The target is a Streptomyces protein containing a maleylpyruvate isomerase N-terminal domain.

Target sequence: MNGPAEESHLAFGTEEDAVRYVVASGARLVGTAARLSDTALRSPSALPGWTRGHVLAHVAHGIDAYVWLLGLAHTGREPGPRTDAAALASAVERDALLPADVIAARLRQNLDRFTVRARTMPAPAWERLVPALAGWRHPARYVLLRCLRELETHHLDLDTGHGTEQ

Its site is mostly helical, a hydrophobic patch bordered by charged side chains. The binder is a 65-residue minibinder that meets this surface with its third and fourth helices.

Starting binder sequence: MSEETFQELEAFVPESPEEIREIFEELKASGKYDLETFVIFLIGAGLQHFPVPDRREILRLSEEL

Predicted starting complex, target first:
């Protein structure tokens, strides 16, 4: 296969470049989360029915799910039991009530775990297919785009003025 | 073209989600550039150049590809 892997502009965008984007985006999100009071955390986000705490809890659990997928790609074996959609929804409701400093710390911890896993991935593992919860399969490298998109999308959903300070 | 990707994006800065859609279509039609890589670059380095409504549309477009 001489296609995207060799001509891939992950060459301006190697997997490491994508990881750097995730790290930078994640650091901004953690910073925003760490500046929220507990009252602000319990207030509505831009997503109907969700507080900012829900949004942050969702992101933290989503990153943990991405770490699971990278682990699967790394070894070819499930790293542990997979959390299904109902269990994730319950965990988000539970964790939305945590104090802001606790949520920010969990987000930072999960981002660090993501970064370590991504930076230790053998090159062939990036091409291994992994199963999204919705059932479709994609190369493990697509997790980088999924994670980056989630970080930027939900940072906007916090509705804290992100993107207006320019 | 491998080292010209960022230079080309900087020199041709899309002003709207519609221009970005056109770039997506050109990249798909040419087959010369990896669309996934362009999208990662756009989100990771490019979003800061857009106001919030445009950022949301760009992120939404990225899910359709």
């Amino acid at each position: 296969m001489n296609g995207p892997a060799e001509e891939s502009h992950l060459a301006f965008g190697t997997e490491e470049d994508a990881v750097r984007y995730v790290v930078a985006s994640g650091a901004r999100l953690v910073g925003t989360a760490a500046r929220l009071s507990d009252t602000a955390l319990r207030s509505p986000s831009a997503l109907p029915g969700w507080t900012r705490g829900h949004v942050l809890a969702h992101v933290a659990h989503g990153i943990d799910a991405y770490v699971w997928l990278l682990g699967l790609a790394h070894t070819g074996r499930e790293p542990g039991p997979r959390t299904d959609a109902a269990a994730l929804a319950s965990a988000v409701e539970r964790d939305a009530l945590l104090p802001a400093d606790v949520i920010a710390a969990r987000l930072r911890q999960n981002l660090d775990r993501f970064t370590v896993r991504a930076r230790t991935m053998p090159a062939p593992a990036w091409e291994r297919l992994v199963p999204a919860l919705a059932g479709w399969r994609h190369p493990a490298r697509y997790v980088l785009l999924r994670c980056l998109r989630e970080l930027e999308t939900h940072h906007l959903d916090l509705d804290t003025g992100h993107g207006t300070e320019q | 073209m491998s080292e010209e990707t960022f230079q080309e994006l900087e020199a041709f800065v899309p002003e709207s989600p519609e221009e970005i859609r056109e770039i997506f279509e050109e990249l798909k039609a040419s087959g010369k550039y990896d669309l996934e890589t362009f999208v990662i670059f756009l989100i990771g380095a490019g979003l800061q150049h857009f106001p919030v409504p445009d950022r949301r549309e760009i992120l939404r477009l990225s899910e359709e590809l």

On binder helix 3, Val39, Ile40, Ile43 and Ala45 cover the patch formed by target Ala18, Tyr21, Leu145 and Leu148, while binder Glu36 forms a salt bridge with target Arg141. Helix 4 lies along the target from Arg149 to Gly163. All structures and binding effects described here come from prediction rather than measurement. Each variant is made from, and compared with, the current lead, initially the starting design.

## Variant 1: I43Q/L59K

I43Q/L59K gives a large predicted loss. In the current lead, binder Ile43 rests against target Leu148 and Glu152, and binder Leu59 against target Arg149, Glu152 and Thr153. The variant cannot be placed reliably, so its contacts are unknown. Polar side chains are costly to remove from water, which may explain the loss, though neither replacement is tested alone.

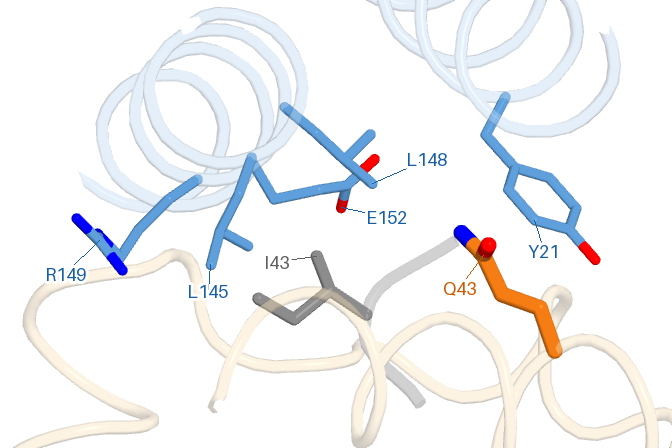
I43Q overlaid on the earlier pose near target Leu148 and Glu152, with the old side chain gray, the new one orange and target residues blue. These views use one predicted model apiece and draw its polar contacts as dashes; only those that persist from model to model count as bonds in the text.

## Variant 2: R56Y/L59N

With R56Y/L59N, predicted affinity is much lower. Binder Arg56 lies against target Leu156, hydrogen-bonds to its backbone and pairs with target Asp157. No dependable pose emerges for the variant. Tyrosine cannot supply the positive charge, and asparagine offers less nonpolar surface than leucine, so either replacement could be responsible.

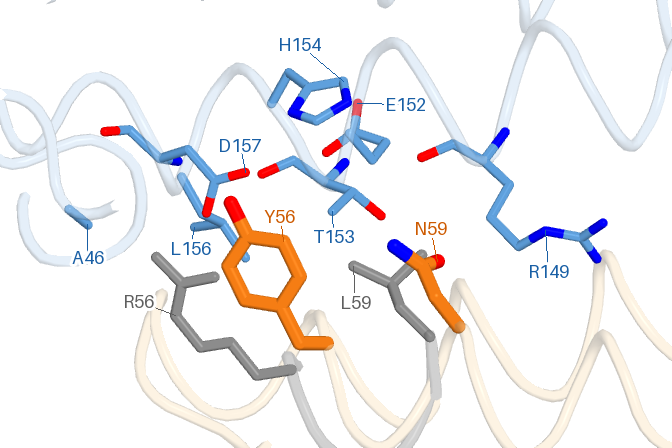
R56Y/L59N overlaid on the earlier pose near target Glu152, Thr153, Leu156 and Asp157.

## Variant 3: E36R/I43L/L47Q

E36R/I43L/L47Q ranks far lower, and its position on the target is uncertain. Reversing the charge of binder Glu36 would turn attraction to target Arg141 into repulsion. However, the other replacements alter the branching of binder Ile43 and the polarity of binder Leu47, both against target Glu152, so charge is only one possible cause.

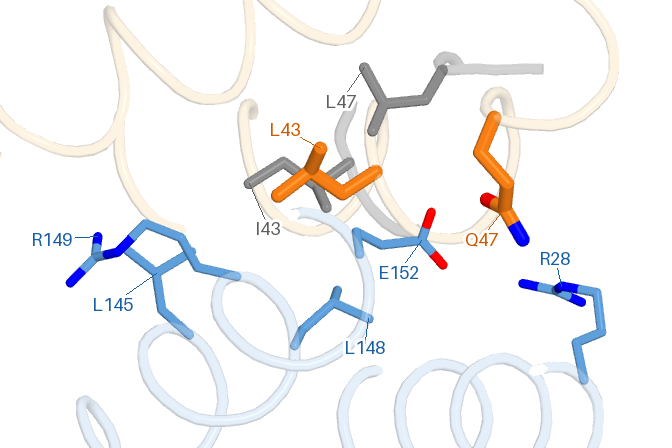
I43L and L47Q near target Leu148, Arg149 and Glu152.

## Variant 4: R55Y

R55Y is expected to hurt binding greatly. Binder Arg55, on helix 4, touches target Leu156 and Gly163 without forming a salt bridge. A rigid ring may fit this spot less well than a flexible chain, although the variant has no trustworthy pose to confirm it.

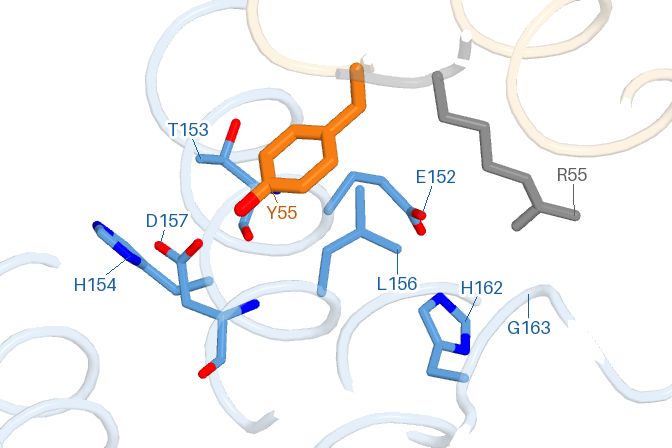
R55Y overlaid on the earlier pose near target Leu156, His162 and Gly163.

## Variant 5: T5W

T5W brings a large predicted loss. Binder Thr5, on helix 1, only grazes target Phe12, and the tryptophan variant cannot be docked with confidence. So slight a contact does not explain the result; the bulky ring might crowd the target or the binder's own fold.

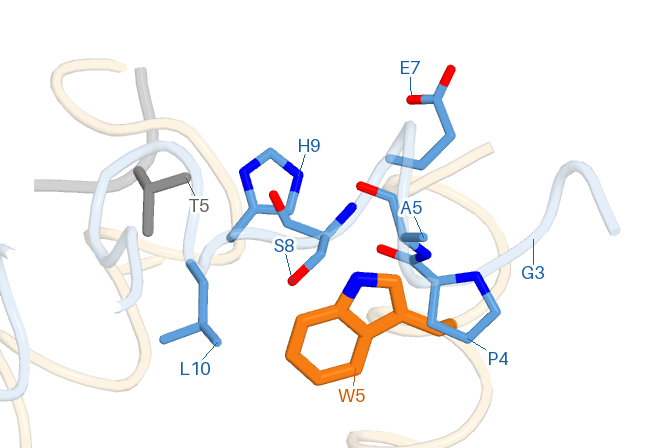
T5W overlaid on the earlier pose near target Ser8, His9 and Leu10.

## Variant 6: Y33S

Y33S ranks far below the current lead. Binder Tyr33, on helix 3, has no consistent target partner, yet the serine variant has no reliable pose. The contacts leave this loss unexplained.

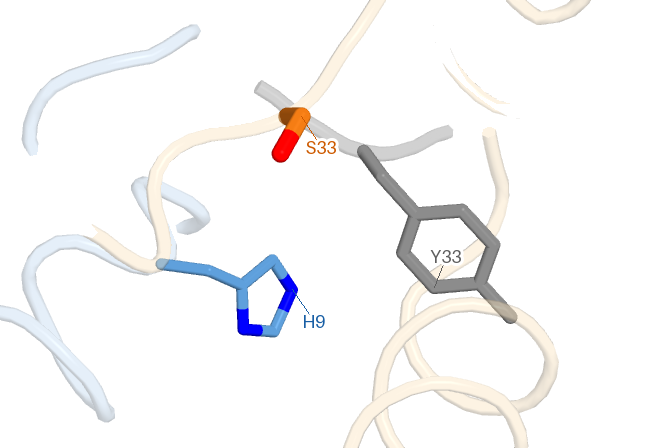
Y33S overlaid on the earlier pose near target His9.

## Variant 7: V39I/G44P/R56Q

For V39I/G44P/R56Q, predicted affinity is much lower, and the pose is unresolved. In the current lead, binder Val39 meets target Leu145, and binder Gly44 brushes target Tyr21 and Leu148. Isoleucine adds bulk, proline tends to break helices, and glutamine cannot keep the salt bridge to target Asp157. Any of these could contribute.

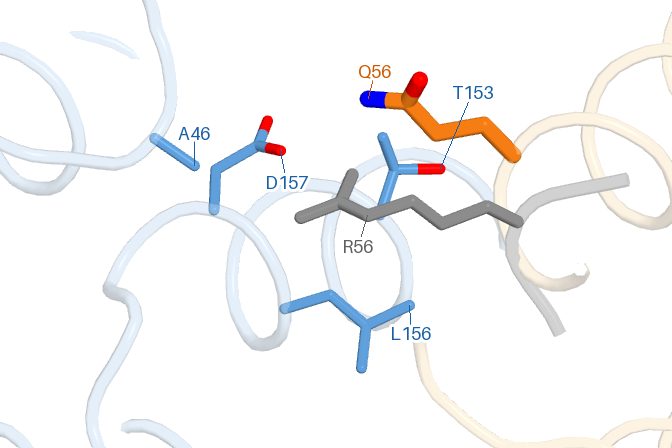
R56Q overlaid on the earlier pose near target Leu156 and Asp157.

## Variant 8: Y33R/D34L

Y33R/D34L gives a predicted gain and becomes the current lead. Where tyrosine had no lasting contact, binder Arg33 forms salt bridges with target Glu7 and Glu127. It also lies against target Arg141, whose like charge the nearby acids plausibly offset. Binder Leu34 gives up the aspartate's faint contacts with target Pro4, Ser8 and His9. The pose shifts, and binder Thr37 reaches target Gly13. The salt bridges are an appealing explanation, but the two replacements share the credit.

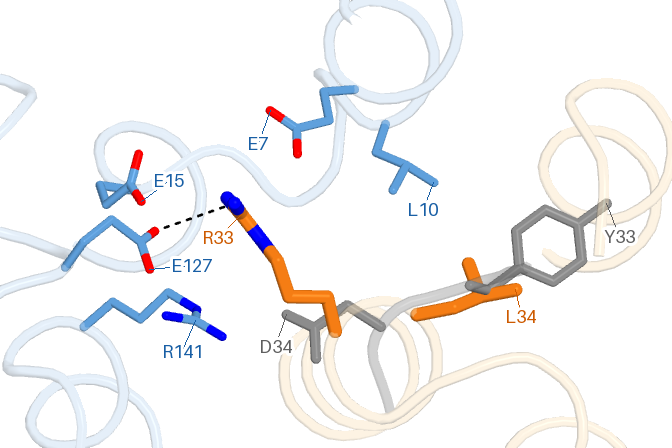
Y33R/D34L near target Glu7, Glu127 and Arg141, with the old binder overlaid on the new pose.

## Variant 9: R33F/I40T/S62A

R33F/I40T/S62A ranks lower. Binder Phe33 still touches target Arg141 but cannot form salt bridges. The smaller, more polar Thr40 keeps target Ala18 and Tyr21 while losing Leu145, and binder Ala62 only skims target Arg149, where serine made a backbone hydrogen bond. Other contacts with target Phe12 and Leu156 also go, so the loss may have several sources.

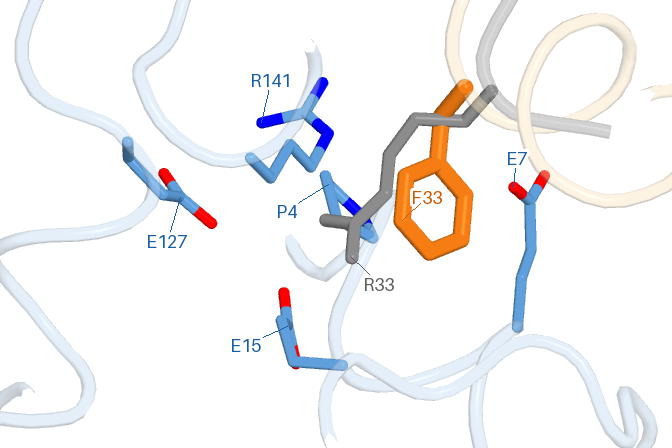
R33F near target Glu7, Glu127 and Arg141.

## Variant 10: E3Q/F6I/E63Y

With E3Q/F6I/E63Y, predicted affinity is higher, and all three replacements carry forward. On helix 4, binder Tyr63 keeps the glutamate's contact with target Arg149 and adds a hydrogen bond to target Glu150. Tyrosine may suit this spot because it offers a broad face to arginine and a hydroxyl to the acid.

On helix 1, binder position 3 stays out of steady contact, and position 6 loses target Phe12. Elsewhere, binder Ile43 gains target Arg149, while binder Arg55 loses target Leu156. Tyr63 is the most visible candidate for the gain, but its effect is not isolated.

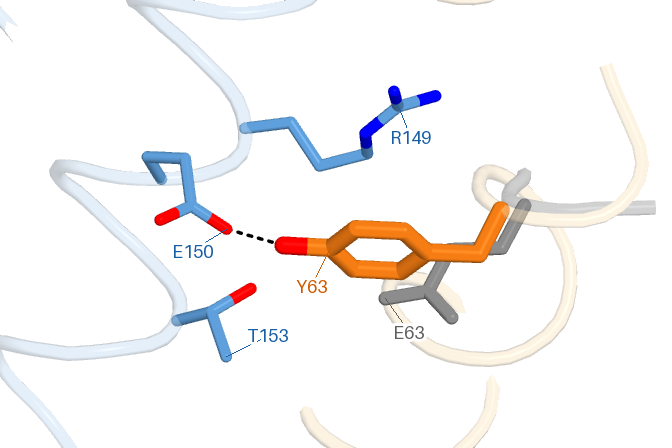
E63Y near target Arg149, Glu150 and Thr153.

## Variant 11: K32R

K32R is expected to help binding and joins the current lead. Binder Lys32, on helix 3, has no persistent target contact, whereas arginine just reaches target Tyr142. Its flat guanidinium group can interact favorably with aromatic rings, but this touch is light, and binder Phe41 loses target Phe12. The contacts explain little of the gain.

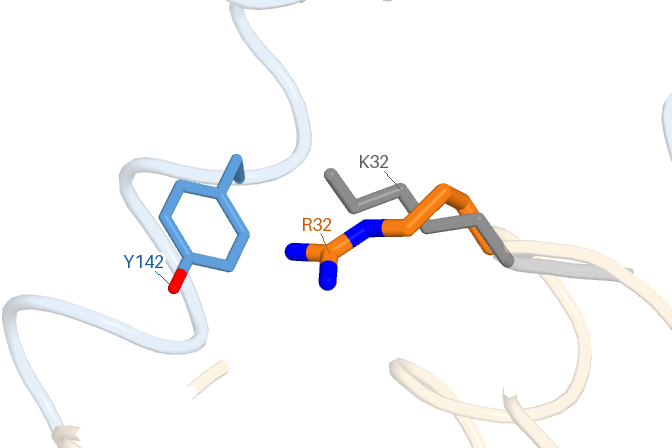
K32R near target Tyr142.

## Variant 12: Q3E/I6L/F38Y

Q3E/I6L/F38Y produces a predicted loss. In the current lead, binder Ile6 now sits against target Leu10, a contact that leucine does not hold here. Binder Tyr63 also loses target Thr153. Binder positions 3 and 38 have no regular target partner before or after, and this variant alone cannot show which replacement matters.

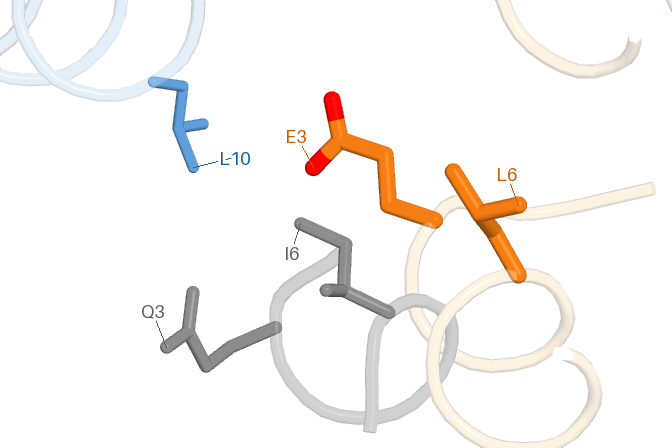
I6L and Q3E with target Leu10, the old binder overlaid on the new pose.

## Variant 13: L65V

L65V leaves predicted affinity about the same and is not kept. The binder's terminal leucine brushes target Tyr142, and valine touches both Tyr142 and Leu145 just as lightly. Binder Phe41 regains target Phe12 without evident benefit, suggesting that these peripheral contacts count for little.

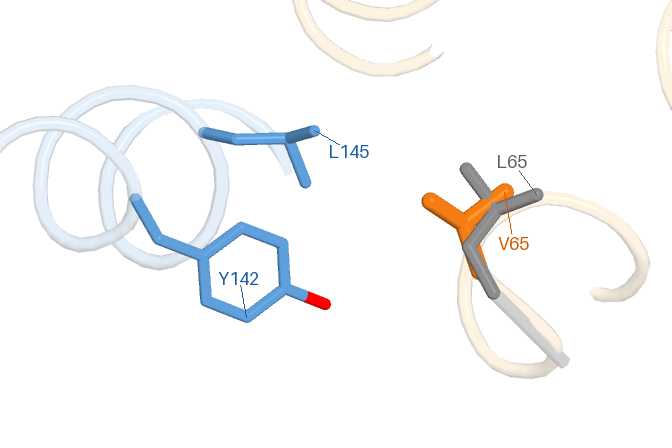
L65V near target Tyr142 and Leu145.

## Variant 14: Q7R

Q7R ranks about level with the current lead, which stays. Neither side chain at this helix 1 position of the binder engages the target steadily, so the added charge appears to have no partner.

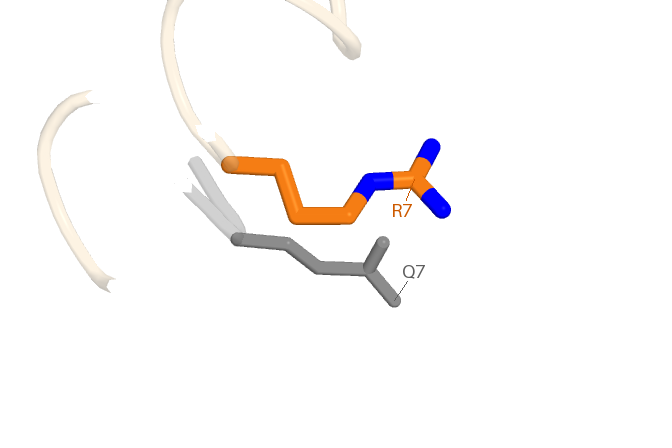
Q7R, with no target residue close enough to be drawn.

## Variant 15: E10Y/S62G

E10Y/S62G is expected to hurt binding greatly. The pose shifts, yet binder position 10 still lacks a steady contact, and binder Gly62 keeps the backbone hydrogen bond to target Arg149. These contacts do not account for the loss. Glycine may loosen helix 4, but an effect of Tyr10 on the binder cannot be excluded.

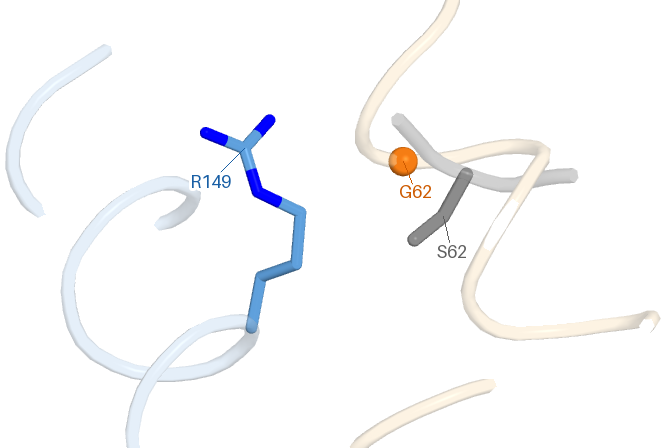
S62G near target Arg149.

## Variant 16: I6L

With I6L alone, predicted affinity is essentially unchanged, and the current lead stays. The pose shifts, but binder Leu6 rests on target Leu10 as isoleucine does. The loss in variant 12 therefore probably involves Q3E, F38Y or the combination of replacements.

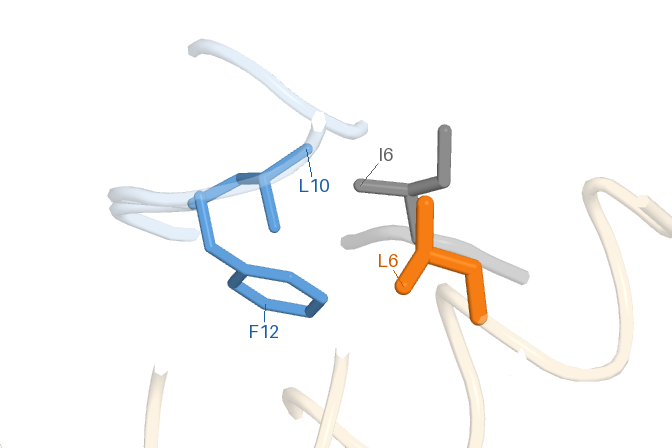
I6L near target Leu10 and Phe12, with the old binder overlaid on the new pose.

## Variant 17: I40V/R55Q/L59W

I40V/R55Q/L59W ranks far lower and yields no reliable pose. Valine shortens binder Ile40 where it meets target Ala18, Tyr21 and Leu145. Glutamine shortens and neutralizes binder Arg55 beside target Gly163, and tryptophan may be too large for the place of binder Leu59 against target Glu152 and Thr153. Their effects cannot be separated.

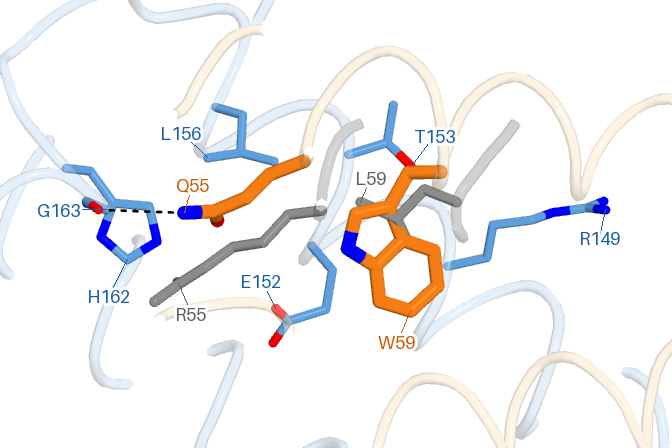
L59W and R55Q near target Glu152, Thr153 and Gly163.

## What this target wants from a binder

The best design is variant 11, which carries E3Q/F6I/K32R/Y33R/D34L/E63Y. It ranks far higher than the start, and its interface is predicted with confidence.

Final binder sequence: MSQETIQELEAFVPESPEEIREIFEELKASGRRLLETFVIFLIGAGLQHFPVPDRREILRLSYEL

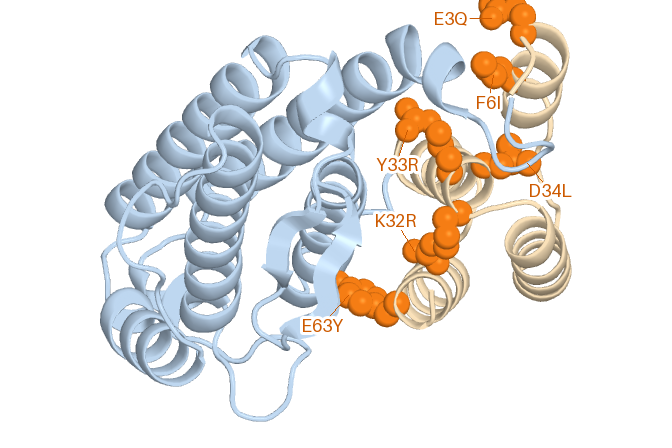
The whole final complex, with the target pale blue, the binder pale orange and side chains that differ from the start as orange spheres.

The predictions favor a hydrophobic face on binder helix 3, with Val39, Ile40, Phe41, Ile43 and Ala45 covering target Ala18, Tyr21, Leu145 and Leu148. Complementary charges border it. Binder Glu36 pairs with target Arg141, and binder Arg33 pairs with target Glu127 and, in the final model, Glu15 instead of Glu7. At binder position 32, arginine is favored over lysine, the only gain traced to a single replacement.

On helix 4, the favored design keeps Arg55 beside target Gly163, Arg56 paired with target Asp157, and an aliphatic Leu59 against target Glu152 and Thr153. Binder Ser62 and Tyr63 engage target Arg149, and the tyrosine also hydrogen-bonds to target Glu150.

The predictions tolerate I6L, Q7R and L65V but strongly disfavor T5W, Y33S and R55Y individually, so a position with little target contact is not necessarily free to change. Combined replacements suggest, less directly, avoiding polar side chains at binder positions 40, 43 and 59, loss of the charges at 33, 36 and 56, and new proline or glycine residues in the interface helices.